User: One target residue stands out here: a helix glutamate that the binder both packs against and hydrogen-bonds, beside strands that offer mostly nonpolar surface. What are the two proteins?

Model: The target is ErpA from Archaea, a putative iron-sulfur cluster insertion protein, possibly shown as a single domain. The binder is a nanobody, numbered sequentially along its chain.

Target sequence: MIEITDAAASELKQILESEKKSDHGLRIFAAGMGCSGVQYGLTLEKSPKSDDTVLESNGIKIFFNKDLQEDIDEFKIDYIDNDHGKGFIIDNPNARCGSGCGSCG

Starting nanobody: QVQLQESGGGLVQAGGSLRLSCAASGSTYRINSMGWYRQAPGKQRELVAVIRGGRANYADSVKGRFTISRDNAKNTVYLQMDSLRPEDTAVYYCNAALGYRVSLHYWGQGTQVTVSS

The glutamate is Glu19, met by the binder's Gln1 and Tyr106. Most other contacts come from the binder's CDR3 loop: Val102, Ser103 and His105 pair backbone to backbone with target strands, while Leu104 packs on Ile15, Leu42, Thr43 and Leu44. Every structure and every binding outcome discussed here is a computer prediction, not a laboratory measurement.

User: Trial 1 makes two CDR3 edits, Arg101→Lys and Leu104→Ala. Does the pair leave binding intact?

Model: No, it is predicted to impair binding severely, so the parent sequence stays as it was. Arg101 had packed on the target's Ile89, and Leu104 on its four-residue patch. The model finds no reliable placement for either replacement. Alanine's much smaller side chain probably gives up nonpolar contact, but the two edits can't be separated.

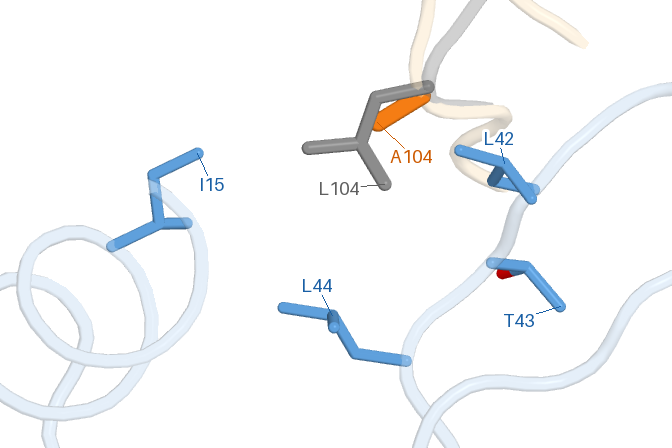
Leu104→Ala laid onto the earlier pose, old side chain gray and new one orange, with target residues Ile15, Leu42, Thr43 and Leu44 in blue. Each close-up shows one of several predicted models, with close polar atoms joined by dashes; the discussion ignores those that don't recur across predictions.

User: Trial 2 is Val102→Leu, in the middle of CDR3. What's the predicted binding outcome?

Model: A large improvement, and Leu102 joins the parent sequence. Val102 packed on the target's Leu42, Ile89 and Ile90. Leu102 keeps those, adds Tyr40, Gly41, Ile77 and Phe88, and retains the backbone pairing with Phe88. A longer nonpolar side chain likely suits this nonpolar surface better.

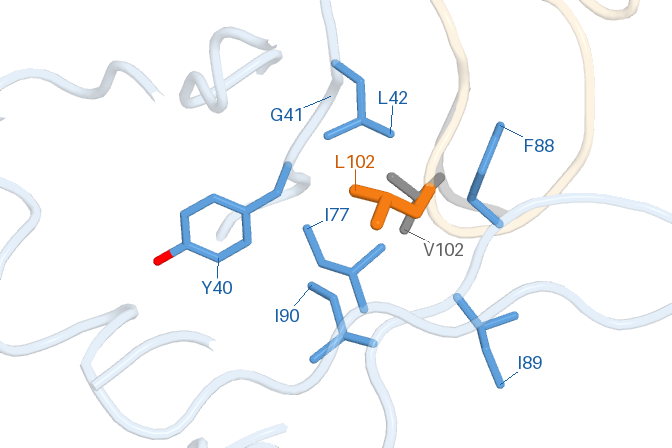
Val102→Leu beside target residues Tyr40, Leu42, Ile77, Phe88, Ile89 and Ile90.

User: Trial 3 combines Tyr100→Ala and His105→Val, both in CDR3. Relative to the parent sequence, would they be expected to raise or lower binding?

Model: Lower it, by a wide margin in the model, so neither is kept. Tyr100 made only slight contact with the target's His84, Lys86 and Phe88. His105 did more, packing on Phe29 and Gly41 and pairing through its backbone with Leu42. Neither new residue is placed with confidence. Valine lacks histidine's polar ring, which may matter, though the blame can't be divided.

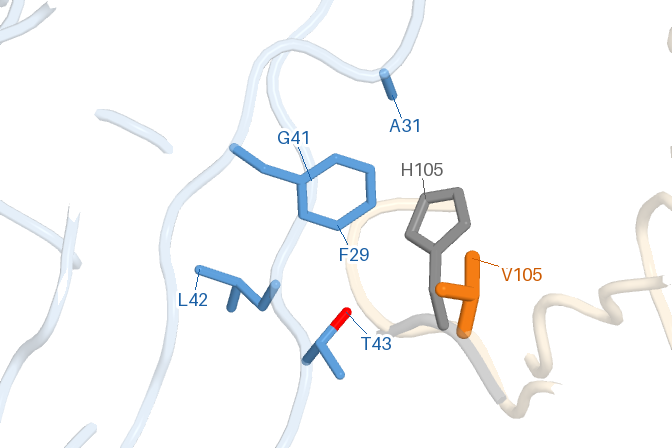
His105→Val laid onto the earlier pose, near target residues Phe29, Ala31, Gly41, Leu42 and Thr43.

User: Trial 4 pairs Arg101→Thr with Leu102→Phe. Does that leave binding intact?

Model: No, the predicted loss is large, and the parent sequence is unchanged. Arg101 rested on the target's Ile89, while Leu102 covered a broad patch from Tyr40 to Ile90. The model can't settle either substitute. Phenylalanine is nonpolar too, so greasiness alone may not be enough at 102, but threonine at 101 could equally be at fault.

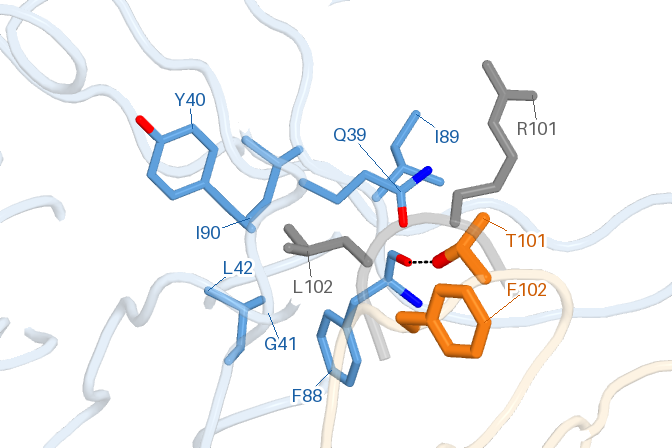
Arg101→Thr and Leu102→Phe near target residues Tyr40, Leu42, Phe88, Ile89 and Ile90.

User: Trial 5 joins Asn57→Leu in CDR2 to Leu104→Val in CDR3. What's the binding outcome?

Model: A large reduction, by prediction, and both edits are dropped. Asn57 had no steady contact with the target, whereas Leu104 packed on Ile15, Leu42 and Leu44. Neither replacement gets a dependable position. Valine's shorter side chain may reach less of that patch, although Leu57 can't be cleared.

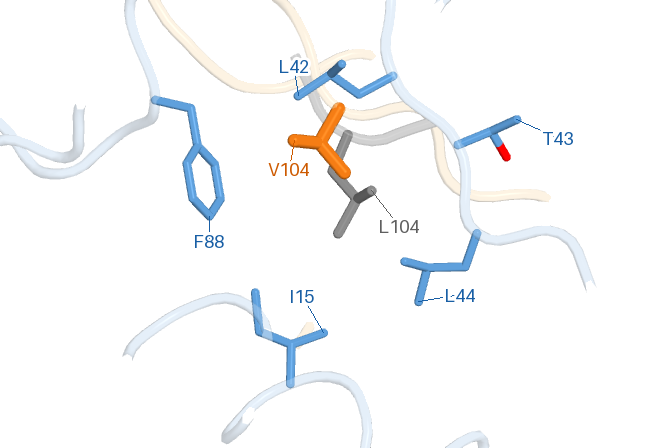
Leu104→Val near target residues Ile15, Leu42, Thr43, Leu44 and Phe88.

User: Trial 6 is a single edit, Tyr100→His. Would it be expected to raise or lower binding?

Model: Lower it, and strongly, according to the model, so Tyr100 remains. Tyrosine grazed the target's His84, Lys86 and Phe88, and histidine grazes His84, Gly85 and Lys86. His105 even gains a backbone hydrogen bond to Thr43. These contacts don't explain so large a drop.

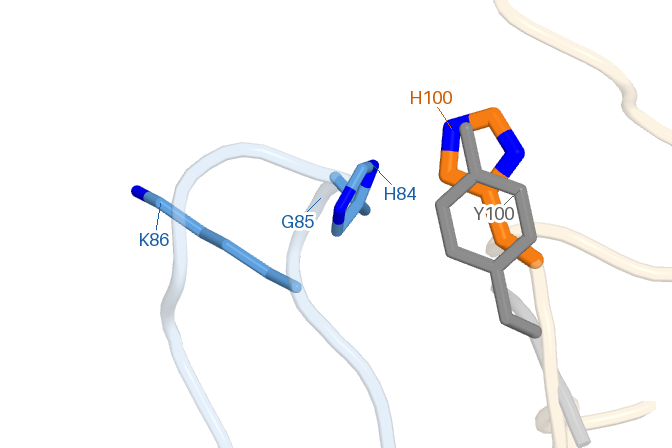
Tyr100→His near target residues His84, Gly85 and Lys86.

User: Trial 7 repeats Tyr100→His and adds Ser103→Lys. Does this pair leave binding intact?

Model: Yes, and it is predicted to improve it, so His100 and Lys103 both enter the parent sequence. His100 now touches only Phe88, and lightly. Lys103 keeps the backbone pairing with the target's Leu42 that Ser103 had. Set against trial 6, the lysine appears to turn a loss into a gain, but the listed contacts don't show how.

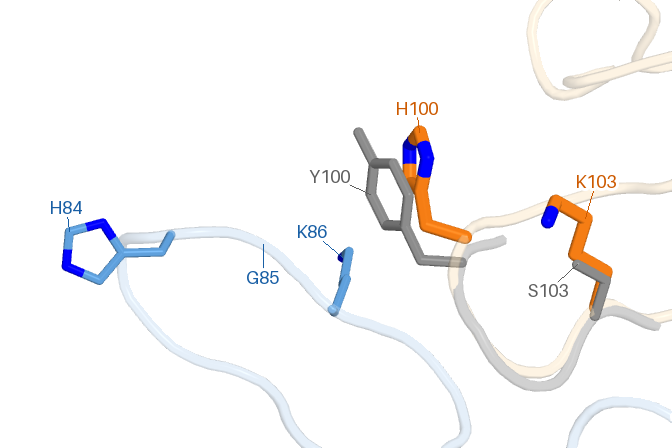
Tyr100→His and Ser103→Lys near target residues His84, Gly85 and Lys86.

User: Trial 8 puts isoleucine at two CDR3 positions, Lys103→Ile and His105→Ile. What's the binding outcome?

Model: A steep reduction, as modelled, and the parent sequence holds. Both original residues paired through their backbones with the target's Leu42, and His105 also packed on Phe29 and Gly41. Neither isoleucine is confidently placed. Losing the polar histidine ring may hurt, but this trial alone can't say which edit matters.

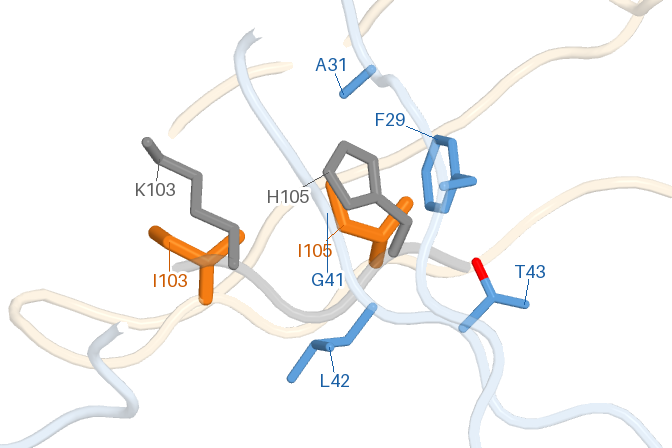
Lys103→Ile and His105→Ile laid onto the earlier pose, near target residues Phe29, Ala31, Gly41, Leu42 and Thr43.

User: Trial 9 is Leu102→Arg. Relative to the parent sequence, should binding rise or fall?

Model: Fall, according to the prediction, and Leu102 stays. Leucine's wide nonpolar contact disappears, Arg102 finds no steady partner on the target, and the pose shifts. Lys103 gains a hydrogen bond to the backbone of Tyr40 and packs on Phe88 and Ile90, evidently without making up the difference. A charged side chain probably fits this nonpolar patch poorly.

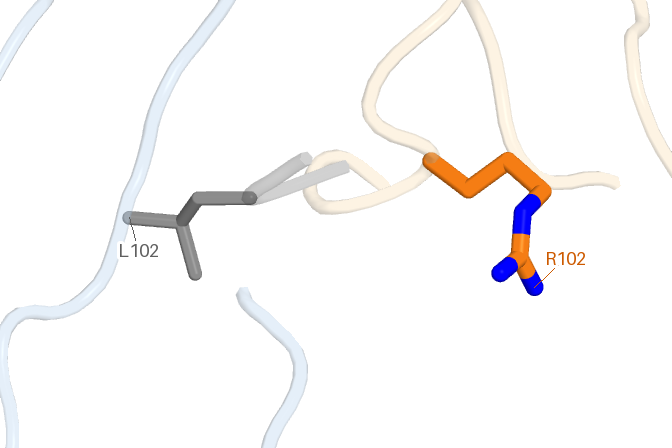
Leu102→Arg in the shifted pose, where no target residue is close enough to be drawn.

User: Trial 10 changes two leucines, Leu102→Phe and Leu104→Ile. Does binding stay intact?

Model: No, the model expects a severe loss, and both leucines are retained. Leu102 spanned Tyr40 to Ile90 on the target, and Leu104 packed on Ile15, Leu42 and Leu44. Both substitutes are nonpolar, yet neither is placed reliably. Side-chain shape may therefore count as well as greasiness, with the two effects unseparated.

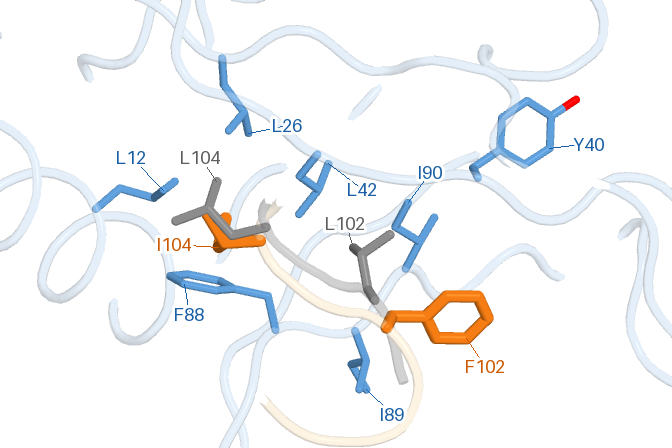
Leu102→Phe and Leu104→Ile near target residues Leu12, Leu26, Tyr40, Leu42, Phe88, Ile89 and Ile90.

User: Trial 11 is Arg101→Gly with Leu102→Trp. What's the binding outcome?

Model: A large predicted reduction, so nothing carries over. Gly101 only skims the target's Gly87, Phe88 and Ile89, and Trp102 merely grazes Phe88, where leucine had packed broadly. The pose moves too. Tryptophan's bulk may be hard to fit, though the loss of arginine is tangled up in the result.

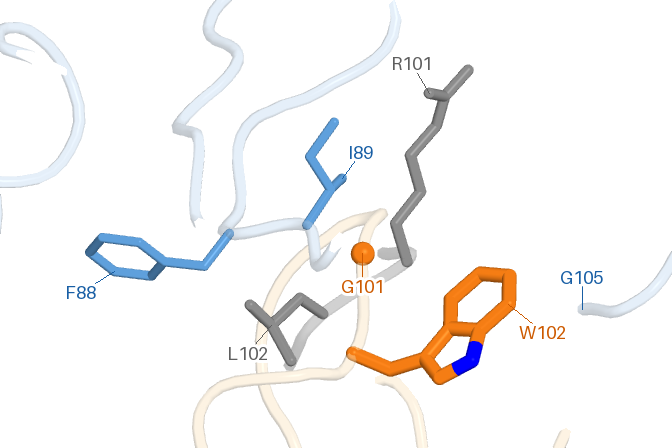
Arg101→Gly and Leu102→Trp in the shifted pose, near target residues Phe88, Ile89 and Gly105.

User: Trial 12 pairs Leu102→Asn with His105→Lys. Would binding be expected to rise or fall?

Model: Fall sharply, in the model's view, leaving the parent sequence in place. Leu102's nonpolar contacts and His105's packing on Phe29 and Gly41 are both put at stake, and neither new residue has a trustworthy position. Polar asparagine probably suits the nonpolar patch less well, but lysine at 105 may share the blame.

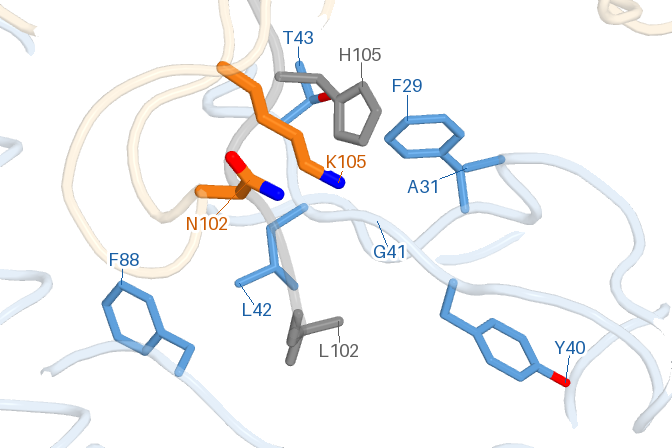
Leu102→Asn and His105→Lys laid onto the earlier pose, near target residues Phe29, Tyr40, Leu42, Thr43 and Phe88.

User: Trial 13 introduces two glycines, Tyr29→Gly in CDR1 and Leu102→Gly in CDR3. Does that leave binding intact?

Model: Yes, and the prediction is an improvement, so Gly29 and Gly102 are carried forward. Tyr29 had no steady target contact, and neither glycine has one. Leu102's broad packing is lost, but Gln1 now packs on Ile15 and makes a backbone hydrogen bond to Glu19, while His100 packs on Gly85. Those gains may compensate; neither glycine can be credited alone.

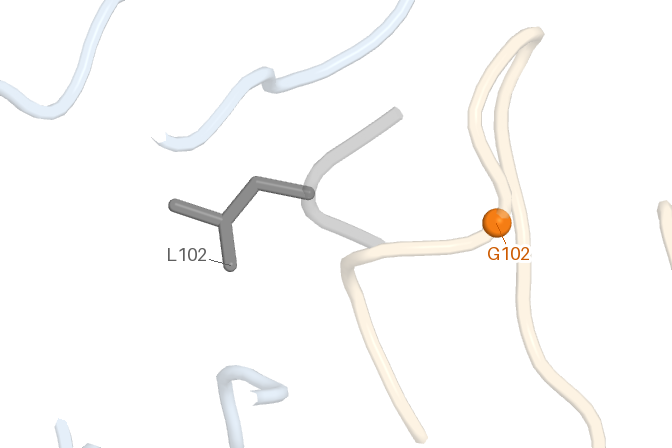
Leu102→Gly in the new pose, where no target residue is close enough to be drawn.

User: Trial 14 tests Lys103→Ile by itself. What's the binding outcome?

Model: No meaningful shift is predicted, and Lys103 stays. Lysine hydrogen-bonds to the backbone of the target's Tyr40 and packs on Phe88 and Ile90. Isoleucine gives up that hydrogen bond, adds packing on Leu42, and keeps the backbone pairing there. Nonpolar contact plausibly offsets the lost polar one.

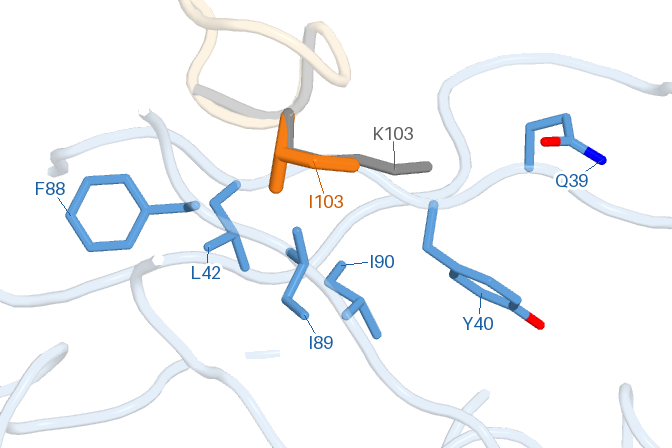
Lys103→Ile near target residues Tyr40, Leu42, Phe88, Ile89 and Ile90.

User: Trial 15 combines His105→Lys and Tyr106→Asp, at the end of CDR3. Relative to the parent sequence, would binding rise or fall?

Model: Fall heavily, by prediction, and both original residues remain. His105 packed on Phe29 and Gly41, with backbone hydrogen bonds to Leu42 and Thr43. Tyr106 packed on and hydrogen-bonded with Glu19. Neither replacement is placed with confidence. Aspartate near Glu19 would set like charges together, a likely but unisolated problem.

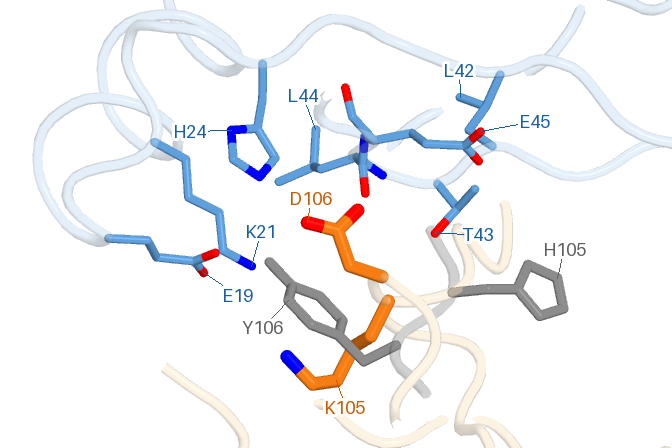
His105→Lys and Tyr106→Asp laid onto the earlier pose, near target residues Glu19, Leu42, Thr43 and Leu44.

User: Trial 16 is Lys103→Pro. Does it leave binding intact?

Model: No, it is expected to weaken binding greatly, so lysine is kept. Pro103 retains the backbone pairing with Leu42 but loses the link to Tyr40 and the packing on Phe88 and Ile90. Arg101 and Gly102 gain backbone bonds to Ile90 and Phe88, while Gln1 and His100 lose contacts. Proline's rigidity may disturb the loop.

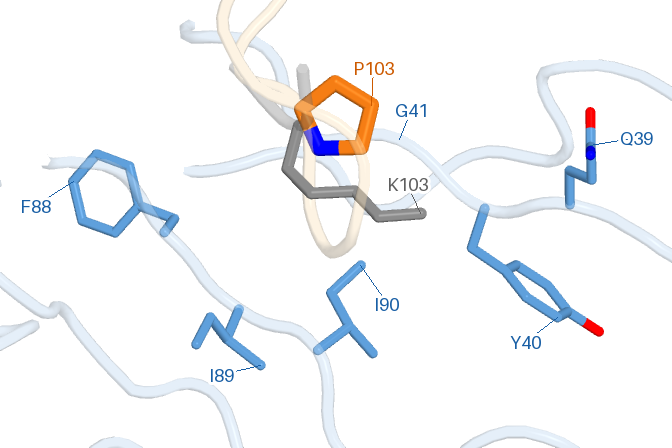
Lys103→Pro near target residues Tyr40, Gly41, Phe88, Ile89 and Ile90.

User: Trial 17 is Leu104→Thr, on its own. What's the binding outcome?

Model: A large reduction, as computed, and Leu104 stays. Leucine packs on the target's Leu42 and Phe88, while threonine has no reliable position. Its smaller, more polar side chain is probably a poor match for that nonpolar pair.

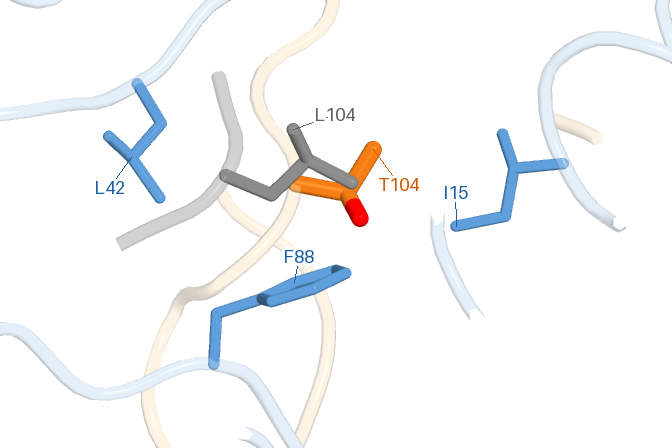
Leu104→Thr laid onto the earlier pose, near target residues Ile15, Leu42 and Phe88.

User: Which design is best overall, then?

Model: The parent sequence left standing, with Tyr29→Gly, Tyr100→His, Val102→Gly and Ser103→Lys relative to the start. It is predicted to bind far better than the starting nanobody.

Best design: QVQLQESGGGLVQAGGSLRLSCAASGSTGRINSMGWYRQAPGKQRELVAVIRGGRANYADSVKGRFTISRDNAKNTVYLQMDSLRPEDTAVYYCNAALGHRGKLHYWGQGTQVTVSS

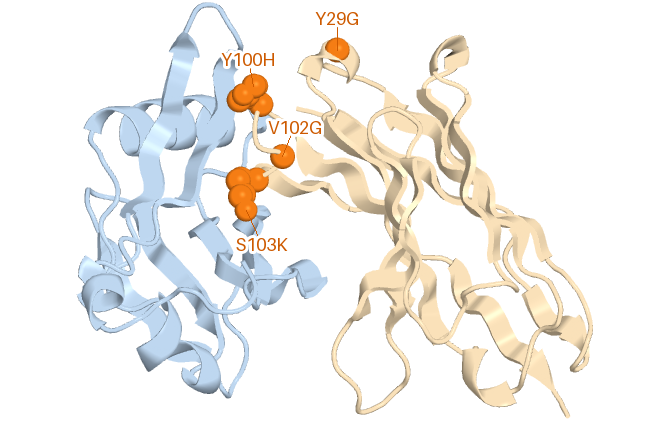
The whole complex, target pale blue and binder pale orange, with the side chains that differ from the start as orange spheres.

User: So what does this target want from a binder?

Model: The predictions favor a CDR3 that pairs with the target's strands and presents leucine at 104, against Leu42 and Phe88. Alanine, valine, isoleucine and threonine there all came with large losses, though only threonine was tested alone.

At 105 they favor histidine, packed on Phe29 and Gly41. Valine, isoleucine and lysine all fell far short, always alongside another edit. Position 103 accepts lysine or isoleucine, but proline is best avoided.

Position 102 depends on context. Leucine beat valine and arginine lowered binding, yet glycine came through together with Gly29. Phenylalanine, tryptophan and asparagine appeared only in failing pairs. Histidine at 100 helped only once Lys103 was present.

Keeping Arg101 on Ile89 and Tyr106 on Glu19 looks prudent, since every pair that altered either one failed, though neither was tested alone. Gln1 also meets Glu19, and Trp107 meets Phe29 and Thr43; no trial changed them. Whether any of these designs truly binds remains unknown.